The binder covers a patch of an OmpA family protein from Xanthomonadaceae that consists of one face of a helix, a neighbouring loop and the residues leading into a strand. It is an 89-residue minibinder that meets this surface with two helices. The structures and binding changes here are a computational model's predictions, and none has been observed experimentally.

Target sequence: MLPVNGWLGGDGVVSASAVSAAHAPASTVDDRLAKVYFDVGSAVVPADASTRLSAVLGRLHTDPASRASVSGFHDRSGDAAFNQELSKQRAQAIAQWLLVNGVSEDRIALEKPVETTGDGDPMEARRVEVQVR

Starting binder: PPPPPDPDDPDDDEDEGMSPEVKDKLFEIYQRMNMPLMEMLWDMLKESDDPEEKAMIRQMMKEHAQAYNEKARRYRARKAREARRAAQQ

Predicted complex (target, then binder):
């Protein structure tokens, strides 16, 4: 017996042919969260930051009411004070990157450092997340 | 005689006597000294009600952010050059 999947193609209810930006607001493109990963012990903005931040930067430019929350991450291991300070420096470096790229300061929030969970991949403790709200 | 300075990166010759580890640490120290200044400017901007003061603070923040980004770019380029030289020895 045929599945009813063909009925989900109710494309006849909408005008076809016109380009519709609203087609996939929840698509696979994530313009509300970006992750930038830093080298061990470094707060130098990595070379791929522009690539990783391009979608959220585009969202921030096209939606002037949106704001960016910038969070650095660290784990509990090792020298906690050093790791927390490093995570703050990384977040500030990304915030400064956003300023240079035209995001005004009143749209950028530097959040408190976030402790990673689960003792997972050490790379996750070297990231900064930019979340568009 | 030592090779002539690289005209694209004159700082490279000024640091010839320093280890790569010391150069990296100096950049980290620069960033740590600059961080409280940027936080202070950010806080002052949010608390200010004077449009002329806000404009001045925004300009200072932009200049510091641009200077940091340029130093970060030079740091990455220097690290890449140092890695290439080490691989050739």
């Amino acid at each position: 017996m045929l599945p009813v999947n063909g009925w989900l193609g109710g494309d006849g209810v909408v005008s076809a042919s016109a380009v519709s930006a609203a087609h996939a607001p929840a698509s696979t493109v994530d313009d509300r969260l970006a992750k930038v990963y830093f080298d061990v012990g470094s707060a130098v903005v990595p070379a791929d930051a522009s690539t990783r931040l391009s979608a959220v930067l585009g969202r921030l430019h096209t939606d002037p009411a949106s704001r960016a929350s910038v969070s650095g991450f660290h784990d509990r291991s090792g020298d906690a004070a050093f790791n927390q300070e490093l995570s703050k420096q990384r977040a500030q470096a990304i915030a400064q990157w956003l300023l240079v790229n035209g995001v005004s300061e009143d749209r950028i929030a530097l959040e408190k450092p976030v402790e990673t969970t689960g003792d997972g991949d050490p790379m996750e403790a070297r990231r900064v997340e930019v979340q568009v709200r | 005689p030592p090779p002539p300075p690289d005209p694209d990166d004159p700082d490279d010759d000024e640091d010839e006597g320093m280890s790569p580890e010391v150069k990296d640490k100096l950049f980290e120290i620069y960033q740590r000294m600059n961080m409280p200044l940027m936080e202070m400017l950010w806080d002052m901007l949010k608390e200010s009600d004077d449009p002329e003061e806000k404009a001045m603070i925004r300009q200072m923040m932009k200049e510091h952010a641009q200077a940091y980004n340029e130093k970060a770019r030079r740091y990455r380029a220097r690290k890449a050059r140092e890695a290439r030289r080490a691989a050739q020895q």

Each design mutates the baseline, meaning the best binder so far, and is compared with it.

The first design combines Glu28→Leu, Ala65→Pro and Arg76→Leu. Binder Glu28 has no stable contact, Ala65 rests on target Gln96, and Arg76 lies against target Val44 while hydrogen bonding to the Val45 backbone. This variant is predicted to engage the target less strongly than the baseline, and it cannot be placed reliably. Proline may disturb the second helix, and leucine cannot supply arginine's hydrogen bond, but the effects are not separable.

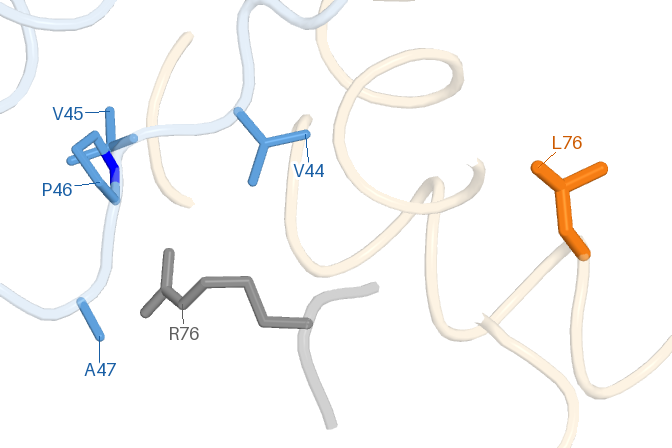
Arg76→Leu near target Val44, Val45, Pro46 and Ala47, with the variant laid onto the earlier pose (old side chain gray, new one orange, target residues blue). Here and below, any dashes link polar atoms that lie close in one sampled model; some don't hold up in repeat predictions, and the text doesn't count them.

Next comes Phe27→Ile, in the binder's first helix, where the ring touches target Val44. Relative to the baseline, predicted binding stays about the same. The pose is uncertain, so this only weakly suggests that another hydrophobic residue can serve here. Phe27 stays.

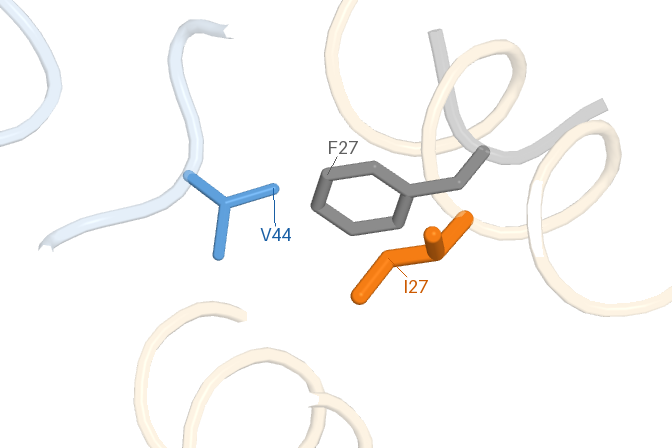
Phe27→Ile beside target Val44.

Met35→Phe changes a first-helix residue that sits against target Gln89 and Gln92, with a backbone hydrogen bond to the latter. The variant's predicted affinity increases, and it becomes the baseline. Phe35 lacks that hydrogen bond but touches both glutamines and also target Ala43 and Ala93, while binder Arg76 settles against target Val45 and Pro46. The small alanines probably leave room for a broad ring to span the target's helix and loop.

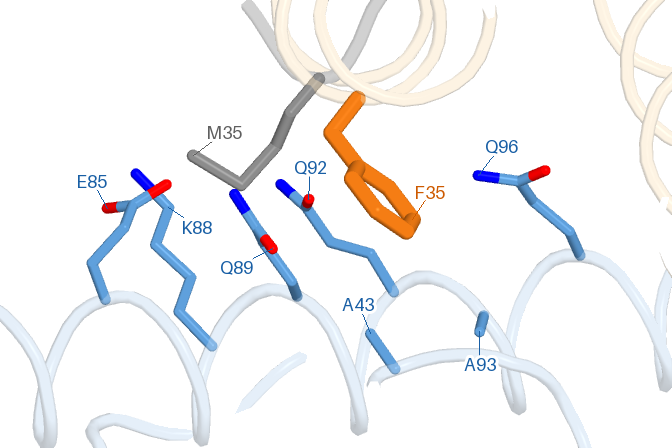
Met35→Phe among target Ala43, Gln89, Gln92 and Ala93.

Phe27→Trp, Glu39→Ser and Leu45→Gln come together. The old residues respectively touch target Val44, form a salt bridge with target Lys88 and lean on target Glu105. Should these mutations be adopted, the target is expected to be held much more weakly. No dependable pose emerges. Serine gives up the charge pairing, though the bulkier tryptophan or the polar glutamine could also be responsible.

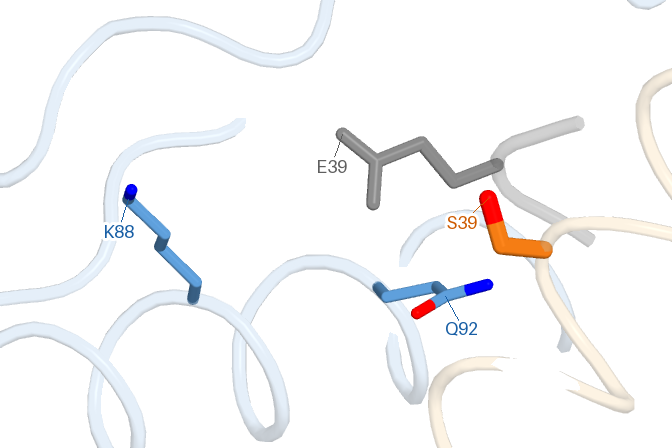
Glu39→Ser near target Lys88 and Gln92.

Phe35→Gln replaces the ring lying across target Ala43, Gln89, Gln92 and Ala93. As modeled, it appears to impair binding severely, and the binder's position becomes uncertain. A flexible amide is presumably a poor substitute for a flat nonpolar face, even with glutamines nearby.

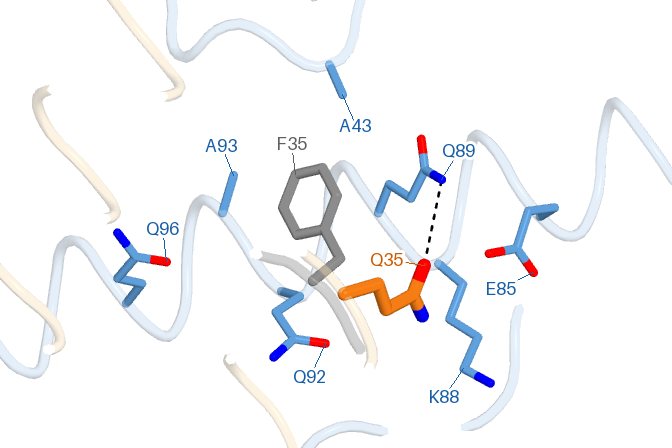
Phe35→Gln near target Ala43, Gln89, Gln92 and Ala93.

The following design makes Gln31→Trp, Phe35→His and Asn69→Ser. Binder Gln31 grazes target Ala43 and Val44, Phe35 covers the alanine and glutamine patch, and Asn69 brushes target Gln96, Trp97 and Val100. The computed outcome is a steep decline in binding, without a trustworthy pose. Histidine is smaller and more polar than phenylalanine, which may matter, but the other mutations prevent a firm attribution.

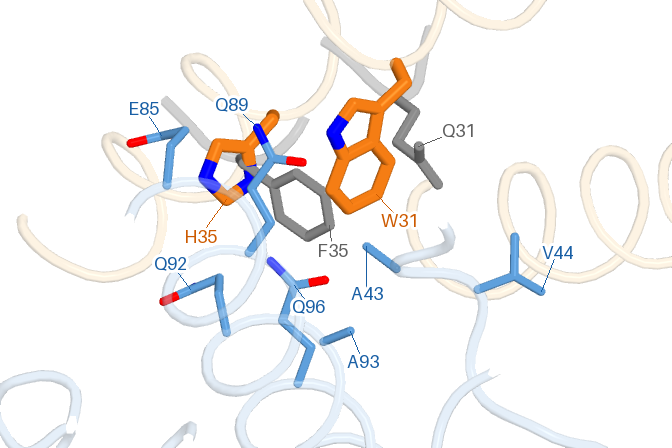
Phe35→His and Gln31→Trp near target Ala43, Val44, Gln89, Gln92 and Ala93.

Pro36→Glu alters a first-helix residue with no lasting target contact. This variant is predicted to engage the target far more strongly than the baseline and is carried forward. Glu36 makes no steady contact either. Elsewhere, binder Asn69 gains a hydrogen bond to the target's Gln96 backbone and contact with Val100, while binder Tyr68 loses its bond to the target's Ala43 backbone. Proline lacks the amide hydrogen that helices rely on, so removing it plausibly steadies the helix right beside Phe35.

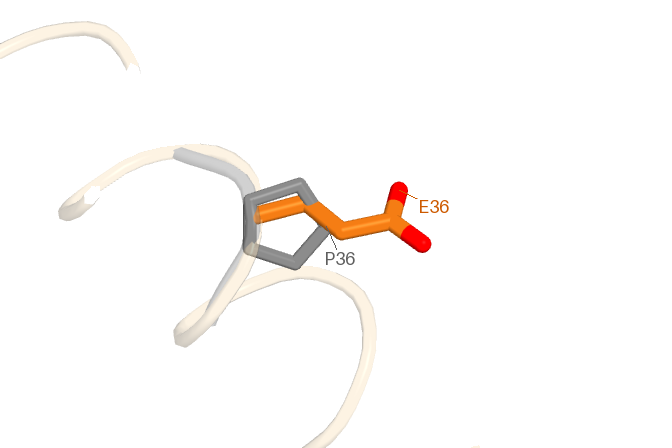
Pro36→Glu, with no target residue close enough to draw.

Asn69→Tyr replaces the second-helix residue now bonded to the target's Gln96 backbone and touching Val100. Relative to the baseline, predicted binding deteriorates sharply. Tyrosine reaches target Val45 and Trp97 instead, while binder Phe35, Arg58 and Ala65 lose contact with target Gln92, Glu105 and Leu99, respectively. The ring may be too large to fit without unseating other parts of the interface.

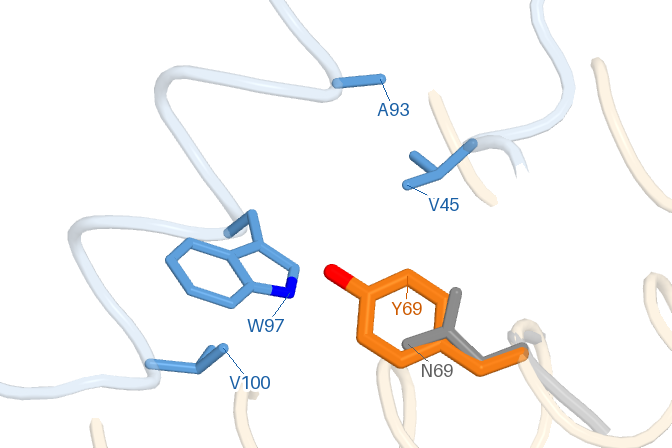
Asn69→Tyr near target Val45, Trp97 and Val100, with the old binder laid onto the new pose.

Phe27→Lys puts a charge where the binder meets target Val44. Predicted affinity decreases greatly. Lysine finds no stable partner and the pose shifts: binder Phe35 leaves target Ala43 and Ala93 and picks up Lys88, and binder Asn34 loses its hydrogen bond to target Gln96. New contacts from binder Gln31 and Met61 evidently don't compensate. A hydrophobic residue on Val44 seems to help hold the first helix in position.

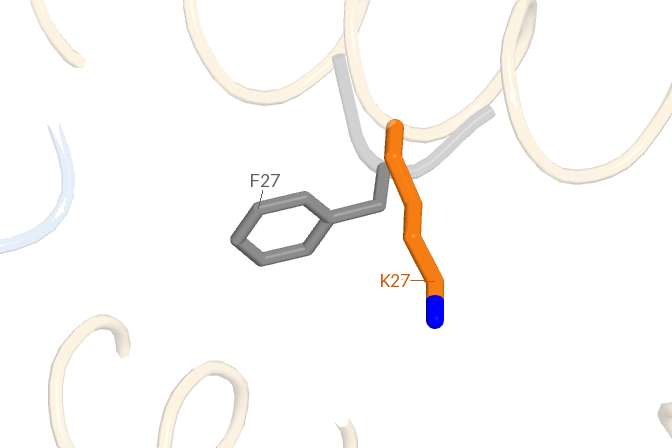
Phe27→Lys, with the old binder laid onto the new pose and no target residue close enough to draw.

Phe35→Ile swaps the ring spanning target Ala43, Gln89, Gln92 and Ala93 for a branched aliphatic side chain. With this mutation, the target is expected to be held far more weakly. Isoleucine retains the glutamines but reaches neither alanine, although binder Gln31 gains a hydrogen bond to the Ala43 backbone. Hydrophobicity alone is apparently insufficient, and reach and shape count too.

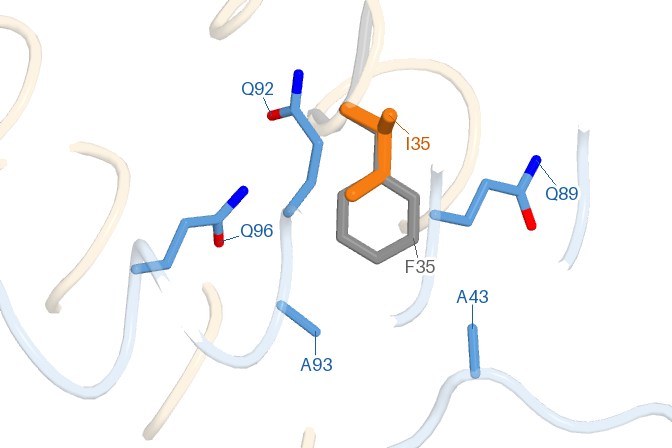
Phe35→Ile near target Ala43, Gln89, Gln92 and Ala93.

Met38→Gln changes a first-helix residue resting on target Gln96. In the model, it appears to weaken binding substantially. The glutamine still touches Gln96, but binder Trp42 loses target Leu99 and binder Asn69 loses its hydrogen bond to the Gln96 backbone. Methionine's nonpolar chain may support the packing around it in a way that a similarly sized amide cannot.

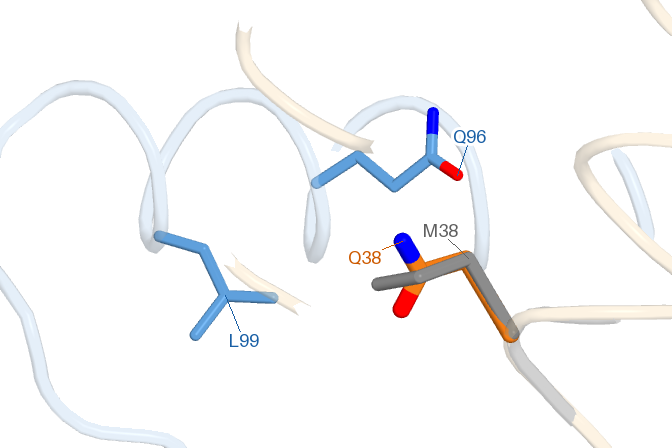
Met38→Gln near target Gln96 and Leu99, with the old binder laid onto the new pose.

Phe35→Arg brings a long, charged side chain to the site on target Ala43, Gln89, Gln92 and Ala93. The predicted result is a large decline in binding. Arginine forms a salt bridge with target Glu85, touches Lys88 and both glutamines, and makes a backbone hydrogen bond to Gln92. However, it misses both alanines, and binder Glu39 loses its salt bridge to Lys88. The added polar interactions seem worth less than the packing they replace.

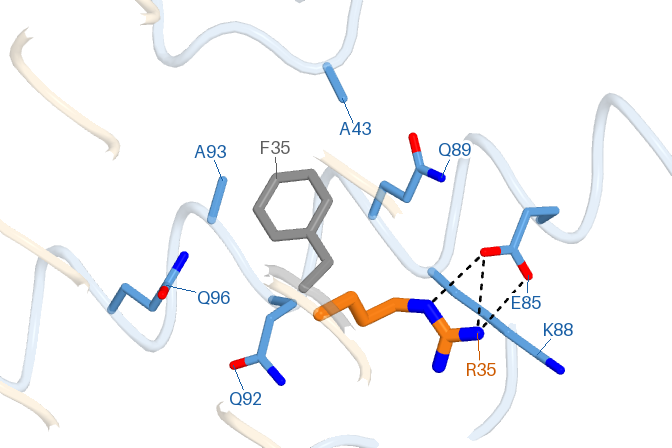
Phe35→Arg near target Ala43, Glu85, Lys88, Gln89, Gln92 and Ala93.

Tyr68→Gln replaces a second-helix ring that lies against target Gln96. The variant is predicted to engage the target much less strongly than the baseline. Glutamine only skims Gln96, binder Asn69 loses its hold on target Gln96 and Val100, and binder Trp42 loses target Leu99. Tyrosine's bulk probably helps seat both helices on the target.

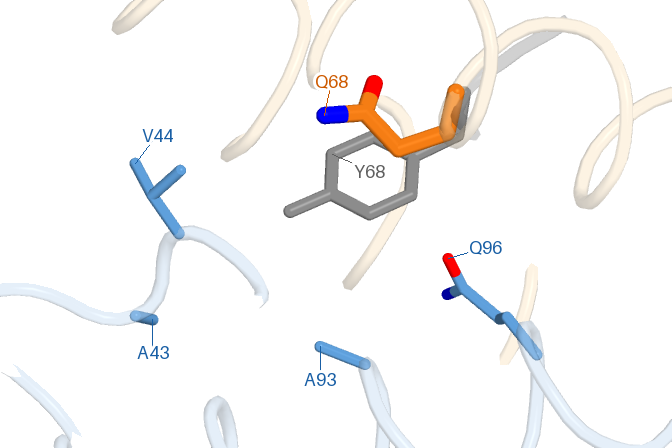
Tyr68→Gln near target Ala43, Val44, Ala93 and Gln96.

Another design combines Glu28→Leu, Trp42→Arg and Asn69→Leu. Binder Glu28 has no regular partner, Trp42 covers target Ala95, Leu99, Glu105, Ile108 and Leu110, and Asn69 bonds to the target's Gln96 backbone and touches Val100. Relative to the baseline, predicted binding improves, and all three mutations are kept.

Leu28 makes no steady contact. Arg42 touches target Glu105 and Leu110 and forms a salt bridge with Glu105, which binder Arg58 now releases. Leu69 trades the hydrogen bond for nonpolar contact with target Trp97 and Val100, and binder Ala65 loses target Leu99. The arginine and Leu69 both look chemically suited to their neighbours, but no single mutation can be credited.

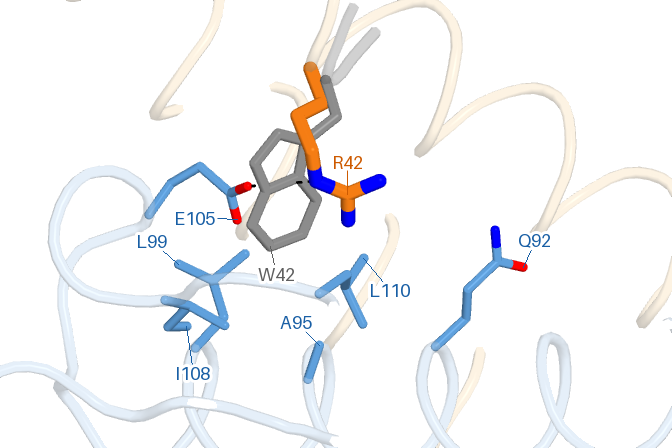
Trp42→Arg near target Ala95, Leu99, Glu105, Ile108 and Leu110.

Leu26→Val shortens a first-helix residue that has no consistent target contact. Predicted affinity is roughly maintained, and the baseline stands. Valine also stays clear of the target, which likely explains the indifference.

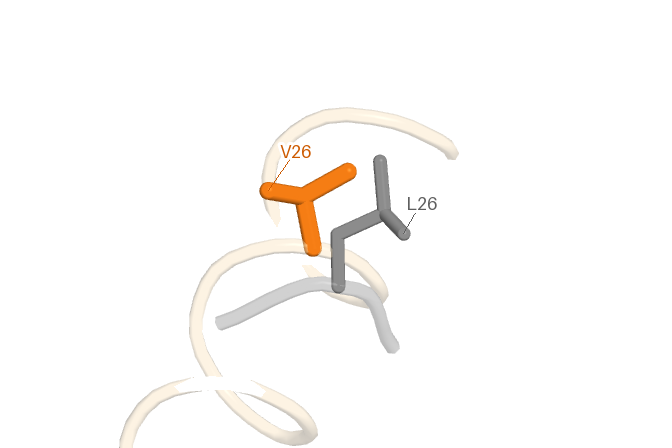
Leu26→Val, with no target residue close enough to draw.

Lys62→Arg, Gln66→Ala and Arg84→Ala all fall in the binder's second helix. Lys62 brushes target Leu99 and Val100, Gln66 rests on Val100, and Arg84 has no stable contact. Should these be adopted, the target is expected to be held about equally tightly, so the baseline is retained. Arg62 sits more firmly on Leu99, Ala66 only grazes Val100, and Ala84 remains uninvolved. The effects may be small or may cancel.

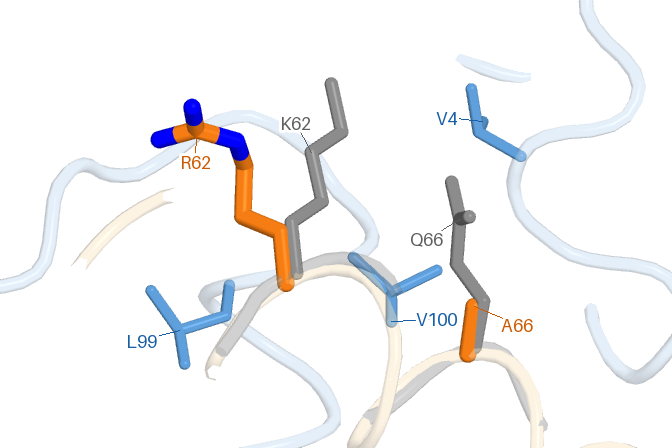
Lys62→Arg and Gln66→Ala near target Leu99 and Val100.

Ile29→Lys adds a charge at a first-helix position without a steady target partner. As modeled, it appears to leave binding essentially unaffected and is not kept. Lysine finds no partner either, consistent with a position outside the interface.

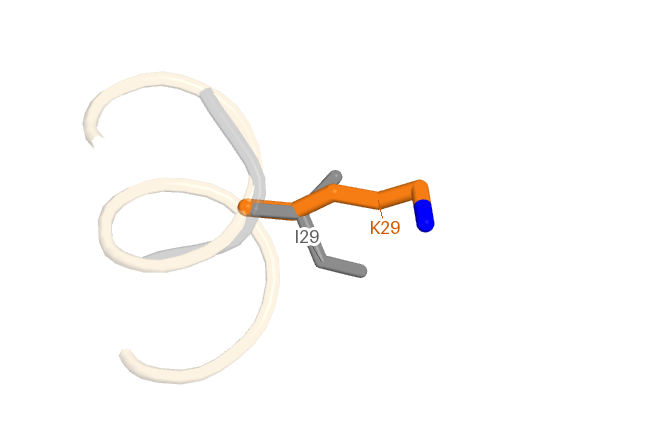
Ile29→Lys, with no target residue close enough to draw.

Met38→Lys changes the binder's methionine on target Gln96. The computed outcome is a large drop in binding. Lysine still touches Gln96, while binder Phe35 gains contact with that residue and binder Leu69 with target Val45, so the contacts don't explain the loss. Taken with the glutamine variant, it suggests that a polar tip is costly here.

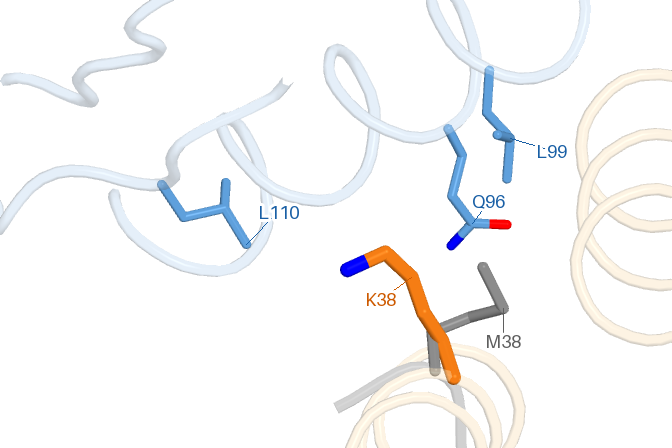
Met38→Lys near target Gln96, Leu99 and Leu110.

Leu69→Arg replaces the binder residue nestled against target Trp97 and Val100. This variant is predicted to engage the target far less strongly than the baseline. Arginine keeps Val100 but loses Trp97, and binder Arg76 comes away from target Ala47. A long, charged side chain probably fits this hydrophobic spot poorly.

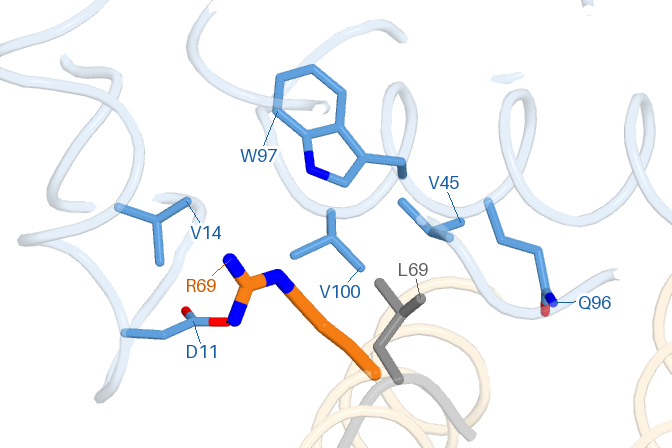
Leu69→Arg near target Val45, Gln96, Trp97 and Val100.

The best design overall therefore carries Glu28→Leu, Met35→Phe, Pro36→Glu, Trp42→Arg and Asn69→Leu. It is predicted to bind far better than the starting binder, and its interface is modeled with confidence.

Final binder: PPPPPDPDDPDDDEDEGMSPEVKDKLFLIYQRMNFELMEMLRDMLKESDDPEEKAMIRQMMKEHAQAYLEKARRYRARKAREARRAAQQ

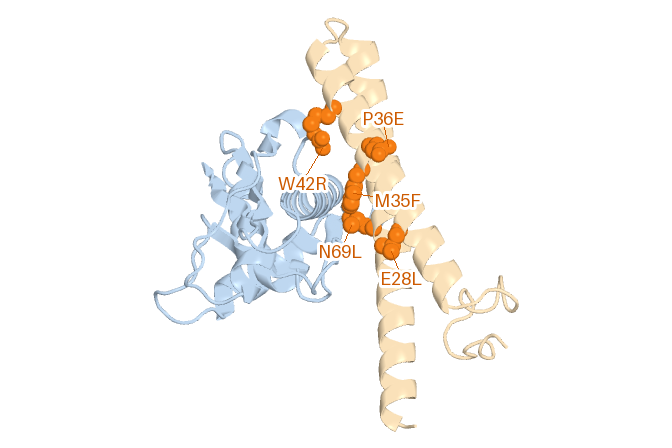
The final complex, with the target pale blue, the binder pale orange and side chains that differ from the start shown as orange spheres.

For this target, the predictions favor well-fitted nonpolar side chains at the centre of the interface. Binder position 35 does best with phenylalanine spanning target Ala43, Gln89, Gln92 and Ala93. Position 27 favors a hydrophobic residue on target Val44, position 38 methionine on target Gln96, and position 68 a tyrosine ring near target Ala93 and Gln96. At position 69, a medium-sized side chain suits the space by target Trp97 and Val100, with leucine supported only as part of a combination.

Around that centre, the best model pairs binder Glu39 with target Lys88 and Arg42 with target Glu105, and hydrogen bonds binder Asn34 to target Gln96 and Arg76 to the target's Val45 backbone. None of these is tested alone. Binder positions 26 and 29 appear tolerant, whereas position 36 strongly favors glutamate over proline despite making no steady contact.

The predictions argue against proline within the binding helices, lysine at 27, polar or charged replacements at 35 and 38, glutamine at 68, and tyrosine or arginine at 69. They also discourage giving up the ring at 35, whether for a smaller hydrophobic side chain or for a salt bridge.